Scientist: Our target is a DUF2249 domain-containing protein from Nitrososphaerota, possibly just one domain of it, and our binder is a nanobody.

The target sequence: MRIVTKESSDILSELKRLVGAYGEILEEYGGFAIKIIDERKFPWPDVCQLLLRLNHEVWIERRGDGLYMVSKPVSD

The starting nanobody: QVQLQESGGGLVQPGGSLRLSCSASGSDLSEYSFGWYRQALGKQRELVANISPFGNTNYIDSVKGRFTISRDNAKNMVYLQMNSLKPEDTAVYFCNARQIIGFGKLIIEEYWGQGTQVTVSS

Predicted complex (target, then binder):
């Protein structure tokens, strides 16, 4: 058994591993903005689970260039 | 504790097929993500295919369309169907299991099998 603790830079790597070619990930103010490239193939539950377990608020918004899943840390 | 054991490797000619199996034992594994990694001689281990607890799959470009990862949660089995095999697919293939166990911080529980050799040669 091997338990690995991952920091914030590893979070981006984990998101990329989940999302693959179906989204584009940007870091924004401690959270993420993930552009949805293929709505039908995007791994909605996997990405939501990761972000919610990081204690982020998660929402969907339409921006000028497409649809985004956005997350930000829950504020103190 | 999770134990992983791969099987199904062997020698095959180019264009041939193999099906790798990974038997997982220990606890309820329905919440785990599973992956197949491979390591060719003199190279670093690379992810080949991944399947999430929700059934979402990802593949590296070089195997897309030729390899299929699948899981059977009732039997705690993970499979890699490998078709149209090429010499460059020659490697030791490892089964991997991962689960996110943290809150507020990314903590990943990860397990590896011992590997199974796949050799593609004429």

Where is the site?

Colleague: It spans helical residues, including E14, R17, D46 and R53, and nearby loops. Numbering runs sequentially along each chain, without an antibody scheme. All the structures and binding effects we discuss are computed, not measured.

Scientist: The first candidate is N56R + G104S + L106E. In the binder, CDR2's N56 touches target P43 and hydrogen-bonds to D46. In CDR3, G104 and L106 make backbone hydrogen bonds with target R53 and K6 respectively, and L106 rests against I11. What happens?

Colleague: Computed binding goes down sharply, and no reliable pose emerges. Putting a charge beside hydrophobic I11 may be costly, but the mutations can't be separated.

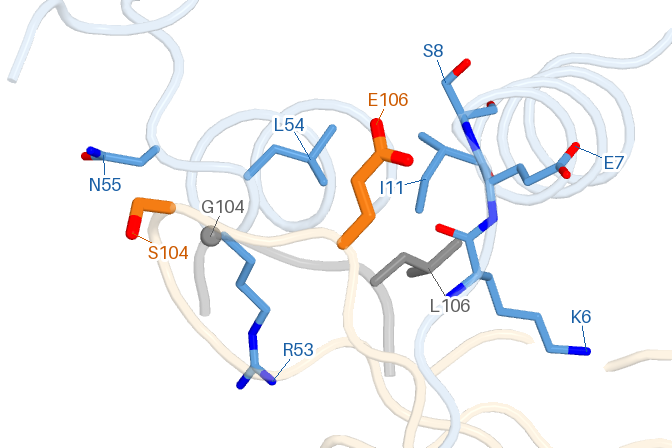
L106E and G104S near target K6, I11 and R53, with old side chains gray, new ones orange and target residues blue. Throughout, dashed lines are the polar contacts of just the one model drawn; some don't hold up in repeat predictions, and the text doesn't count them.

Scientist: What about N50V + I101V + I107K? Binder N50, in CDR2, hydrogen-bonds to target R17. In CDR3, I101 grazes target R53, and I107 grazes V4 and T5.

Colleague: The modelled interface improves, making this the current lead. V50 lies against R17, which gains hydrogen bonds from binder S33 and N96, while binder G102's backbone bonds to R53. V101 and K107 remain peripheral. Valine may support the arginine's aliphatic stem while neighbors hold its charged tip.

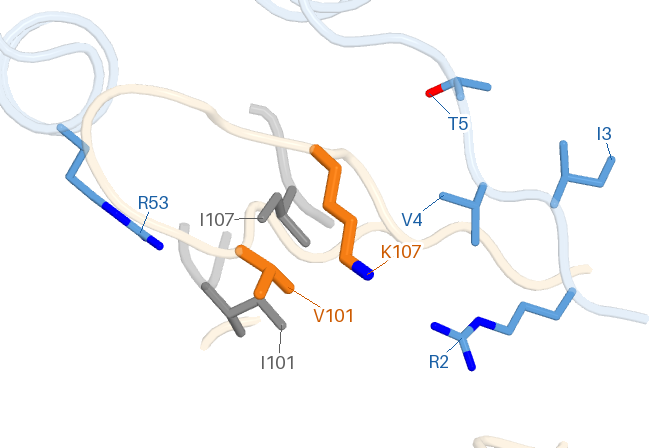
I107K and I101V with target V4, T5 and R53.

Scientist: Suppose we reverse only that valine, V50N, which now rests on target R17?

Colleague: That is predicted to bind worse. Asparagine hardly reaches R17, and the hydrogen bonds from binder S33 and G102 disappear, despite a new salt bridge from binder E31 to target R53. This isolates valine's benefit, so it stays.

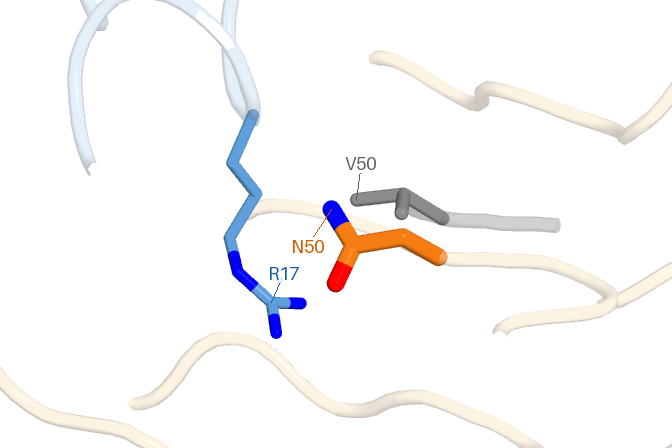
V50N beside target R17.

Scientist: Take R98T + G104P + E109S, all in CDR3. Binder R98 forms a salt bridge with target E14 and leans on R17 despite their like charges. G104 bonds to R53's backbone, and E109 skims I3.

Colleague: It underperforms badly in silico. T98 scarcely meets E14 or R17, P104 and S109 have no stable contact, and binder S33, Y37 and N96 all release R17. Threonine cannot form the salt bridge and proline has no backbone NH to donate, so either could contribute.

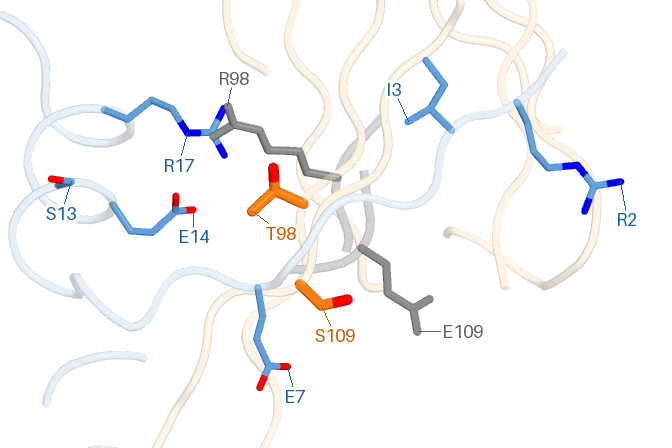
R98T and E109S with target I3, E14 and R17.

Scientist: How does V50F + S52L fare? In CDR2, V50 contacts target R17 and S52 hydrogen-bonds to target D46.

Colleague: It is expected to reduce affinity. F50 still meets R17, and L52 touches target L18, P43 and D46. But leucine cannot replace serine's hydrogen bond, and binder S33, N56 and N58 lose bonds too. The extra bulk may displace these polar partners.

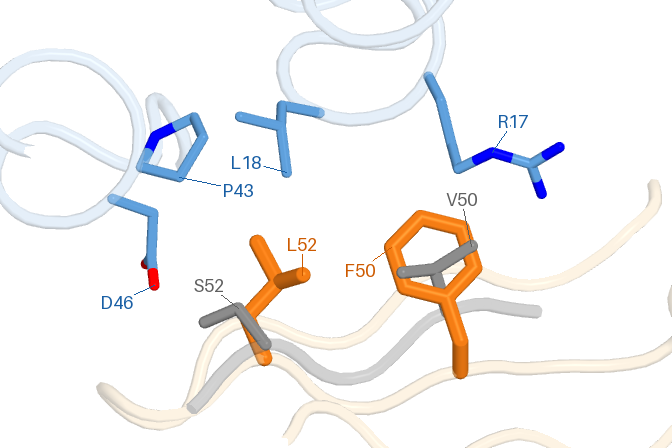
S52L and V50F among target R17, L18, P43 and D46.

Scientist: Consider N56R + R98H + L106H. Binder N56 engages target P43 and D46, R98 pairs with E14, and L106 nestles among I11, R53 and L54.

Colleague: The modelled interface deteriorates severely, leaving no trustworthy pose. Histidine is shorter than arginine, usually uncharged, and more polar than leucine, so it may suit neither CDR3 position. R56 could also play a part.

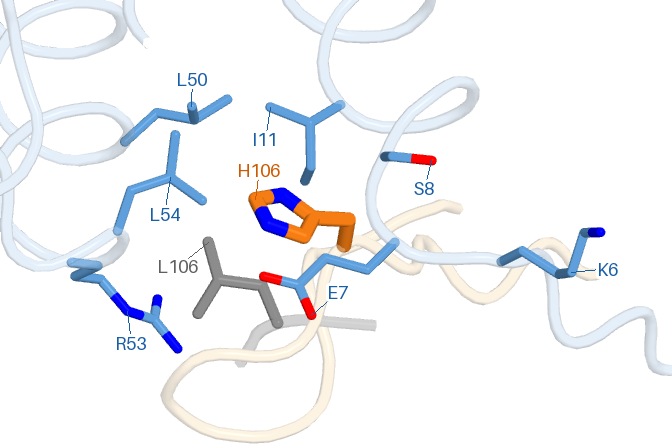
L106H, overlaid on the earlier design's pose, near target I11, R53 and L54.

Scientist: And F34Y alone? This CDR1 phenylalanine only brushes target R17.

Colleague: Computed binding is essentially unchanged, and we keep the current lead. Y34 makes no lasting target contact, and binder G102 loses its bond to R53. The added hydroxyl apparently finds nothing useful on the target.

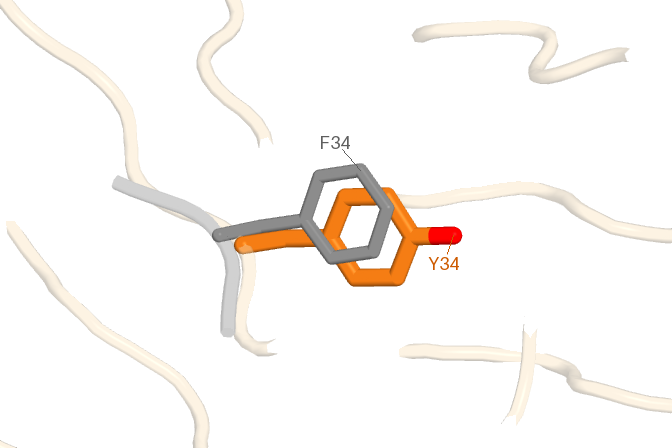
F34Y, with no target residue close enough to draw.

Scientist: What does I100Y do? Binder I100, in CDR3, sits against target L50, and its backbone hydrogen-bonds to R53.

Colleague: It is predicted to bind worse. Tyrosine hydrogen-bonds to target E14 and contacts L50 and R53, but the backbone bond goes, as does binder N96's bond to R17. The new polar contact seemingly fails to repay those losses.

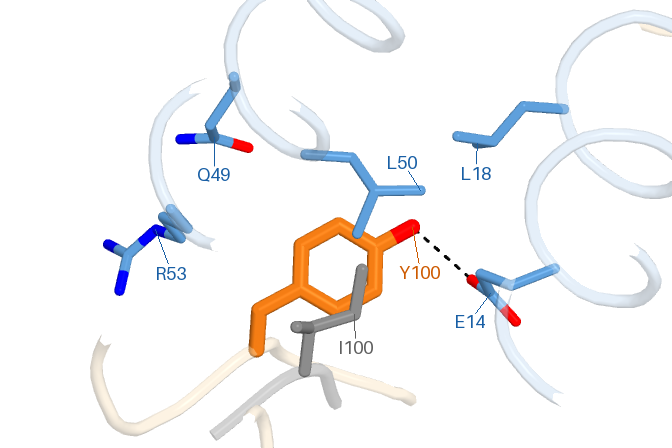
I100Y with target E14, L50 and R53.

Scientist: Next is F54N + L106H + E110M. CDR2's F54 covers target P45, D46 and Q49. L106 contacts I11, R53 and L54, while CDR3's E110 just skims R2 and I3.

Colleague: Computed binding falls steeply, with no dependable pose. Two hydrophobic contact residues turn polar at once, which is a plausible cause, though their shares are unknown.

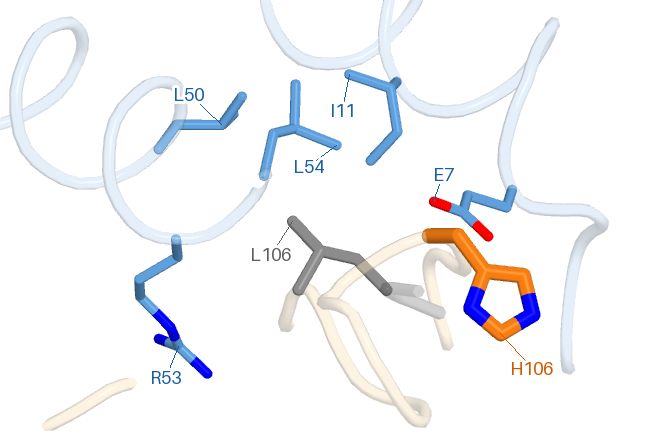
L106H, superimposed on the earlier design's pose, beside target I11, R53 and L54.

Scientist: What of N56D + N58R + I108V? Binder N56 bonds to target D46 beside P43. N58, also in CDR2, bonds to R17's backbone and touches Y22. CDR3's I108 lies on D10 and E14.

Colleague: This one underperforms by a wide margin in silico, and its placement is uncertain. Repulsion is possible, since the mutations would put an acid near D46 and an arginine near R17.

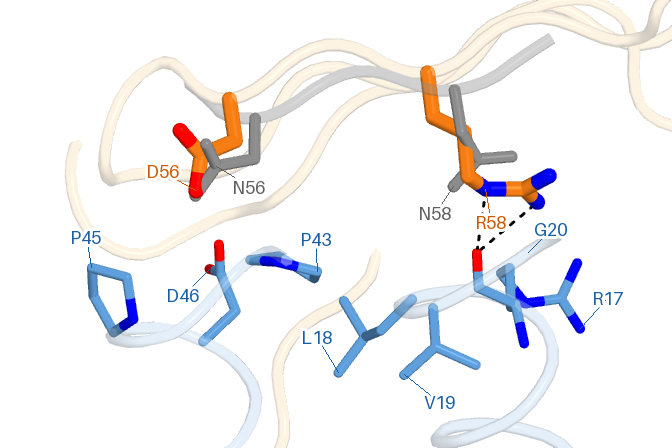
N58R and N56D near target R17, P43 and D46.

Scientist: How about R98Q + L106N? That replaces the binder's salt bridge partner for target E14 and its leucine against I11, R53 and L54.

Colleague: It is expected to reduce affinity greatly, and no convincing pose forms. Amides supply neither the positive charge nor the hydrophobic surface, so both losses may matter. The current lead stands.

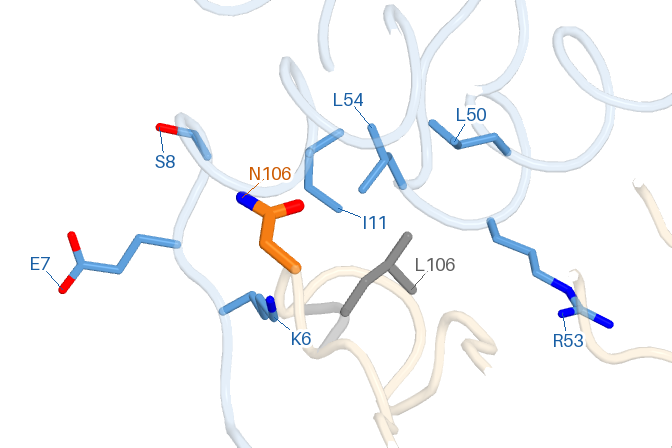
L106N with target I11, R53 and L54.

Scientist: Then K107G + Y111F, in CDR3? Binder K107 grazes target T5, and Y111 grazes M1 and R2.

Colleague: The modelled interface holds about level, so neither is kept. G107 brushes target E7 and S8, F111 settles on I3 and T5, and binder Q3 and Q114 pick up I3 and M1. These added contacts at the target's N-terminus seem to be worth little.

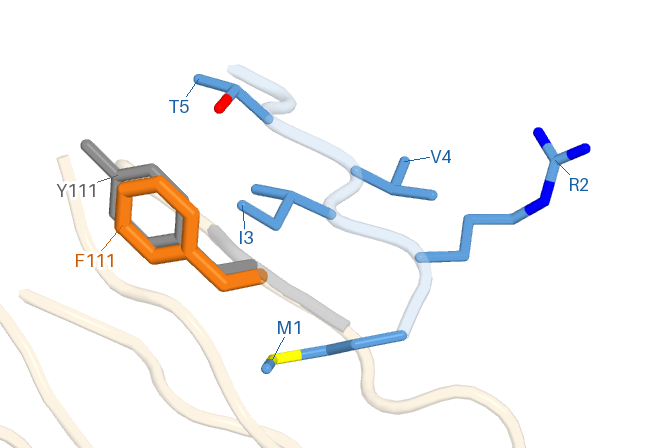
Y111F beside target M1, R2, I3 and T5.

Scientist: What follows from I100W, where the binder's isoleucine touches target L50 and bonds to R53 through its backbone?

Colleague: It performs about the same in silico and isn't adopted. Tryptophan spreads across target D10, I11, E14 and L50, while binder L106 loses I11 and I108 loses E14, so it may simply take over its neighbors' contacts. Unlike tyrosine, it keeps the backbone bond, which suggests that bond matters more than size.

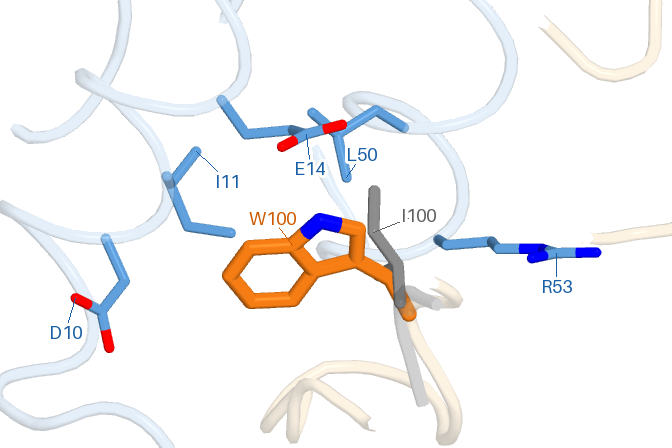
I100W among target D10, I11, E14, L50 and R53.

Scientist: Take N56S + E109Y. Binder N56 touches target P43 and hydrogen-bonds to D46, while E109 hardly contacts I3.

Colleague: Computed binding goes up, and this becomes the current lead. S56 keeps P43 but gives up the D46 bond. The backbones of binder F54 and T57 now bond to D46 and Y22 respectively, and Y109 rests on target T5. A smaller residue may let CDR2 settle closer, although the tyrosine could equally explain the gain.

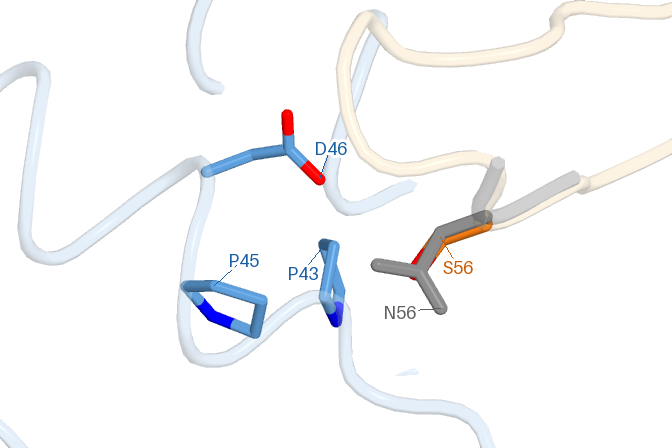
N56S near target P43, P45 and D46.

Scientist: And I108M by itself? In the current lead, binder I108 contacts target D10 and I11.

Colleague: That is expected to enhance affinity, so it is carried forward. M108 stays on D10, and binder I100 now reaches I11. The flexible, unbranched methionine perhaps leaves its neighbor more room.

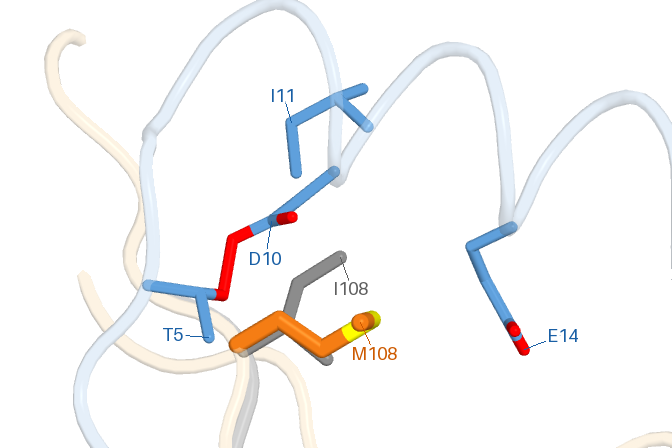
I108M with target D10, I11 and E14.

Scientist: What about G35Q + F54R + F103W? CDR1's G35 skims target R17. F54 covers P45, D46 and Q49, and CDR3's F103 lies on R53 and N55.

Colleague: The modelled interface deteriorates. Q35 presses on R17, R54 keeps P45 and D46 but loses Q49, and W103 adds target L52. Binder S33 releases E14 and R17, and framework L47 leaves R17. Glutamine may crowd that arginine's surroundings, though it isn't tested alone.

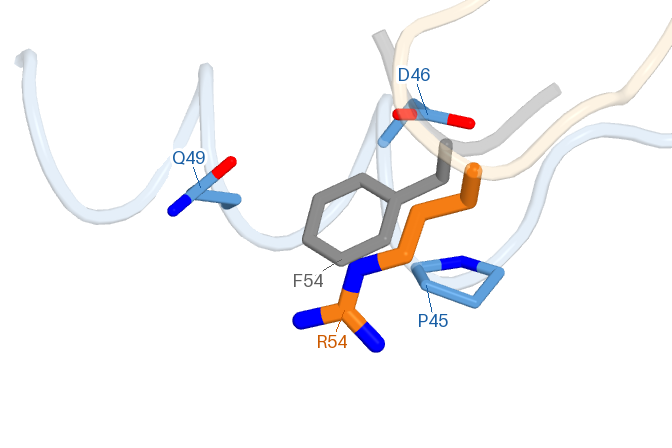
F54R beside target P45, D46 and Q49.

Scientist: Consider V50R + P53N + I100F. Binder V50 supports target R17, and CDR2's P53 grazes L18 and D46. I100 contacts I11, E14 and L50, with its backbone bonded to R53.

Colleague: It is predicted to bind far worse. N53's backbone bonds to D46 and F100 adds target K6, but R50 hardly touches R17. Binder S33 and Y37 lose their bonds to R17, and S33 also loses E14. A long cation beside R17 plausibly disrupts this network, although the other mutations may contribute.

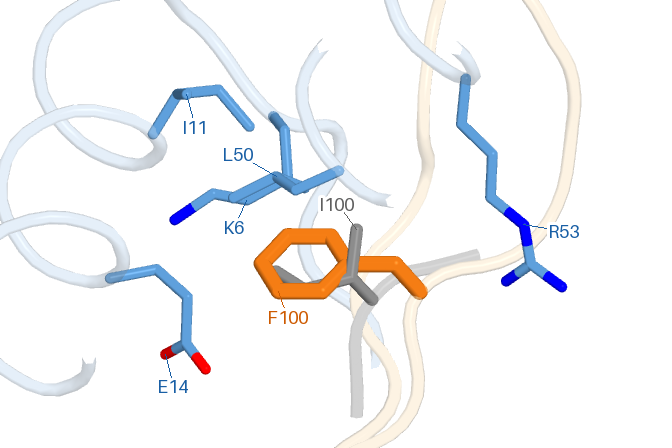
I100F among target K6, I11, E14, L50 and R53.

Scientist: How does F54Y + M108I do? Binder F54 lies over target P45, D46 and Q49 with a backbone bond to D46, and M108 touches D10.

Colleague: Computed binding goes down. Y54 keeps the same contacts. I108 regains target I11 and bonds to K6's backbone, while binder I100 loses I11 and E14. That fits the earlier preference for methionine, without clearing the tyrosine.

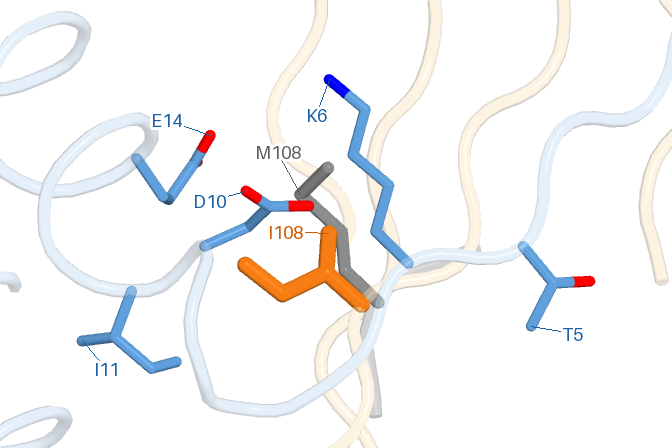
M108I with target K6, D10, I11 and E14.

Scientist: Which design is best overall?

Colleague: The one carrying N50V + N56S + I101V + I107K + I108M + E109Y. It is predicted to bind far better than the start, with a confidently modelled interface.

Its sequence: QVQLQESGGGLVQPGGSLRLSCSASGSDLSEYSFGWYRQALGKQRELVAVISPFGSTNYIDSVKGRFTISRDNAKNMVYLQMNSLKPEDTAVYFCNARQIVGFGKLKMYEYWGQGTQVTVSS

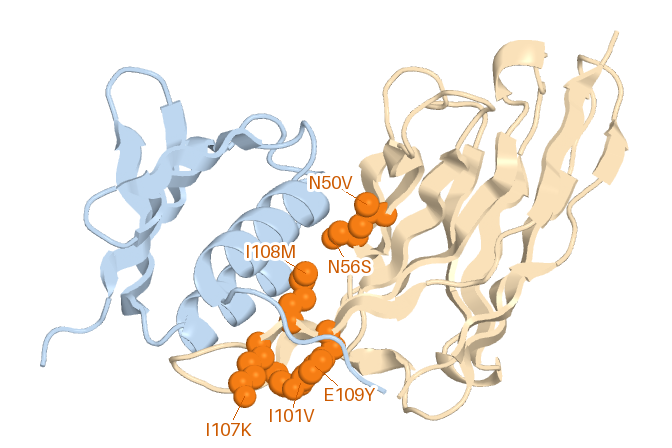
The final complex, with the target pale blue, the binder pale orange and side chains that differ from the start as orange spheres.

Scientist: So what does this target want from a binder?

Colleague: The predictions favor surrounding target R17 with compact, nonpolar V50 and framework L47, plus hydrogen bonds from binder S33, Y37, N96 and N58. Positively charged R98 pairs with neighboring E14. Around target P43 to Q49, they favor small polar S52 and S56 with aromatic F54.

Across target I11, L50, R53 and L54, they favor hydrophobic I100 and L106, with F103 on R53 and backbone bonds to it from binder positions 100, 102 and 104. Methionine is preferred to isoleucine at 108, beside target D10.

They disfavor asparagine at binder position 50 and tyrosine at 100. On the weaker evidence of combined mutations, avoid bulk or positive charge at 50, charge at 56, polar residues at 106, and replacing R98 or G104. Extra contacts offer little predicted benefit when they displace the ones already there.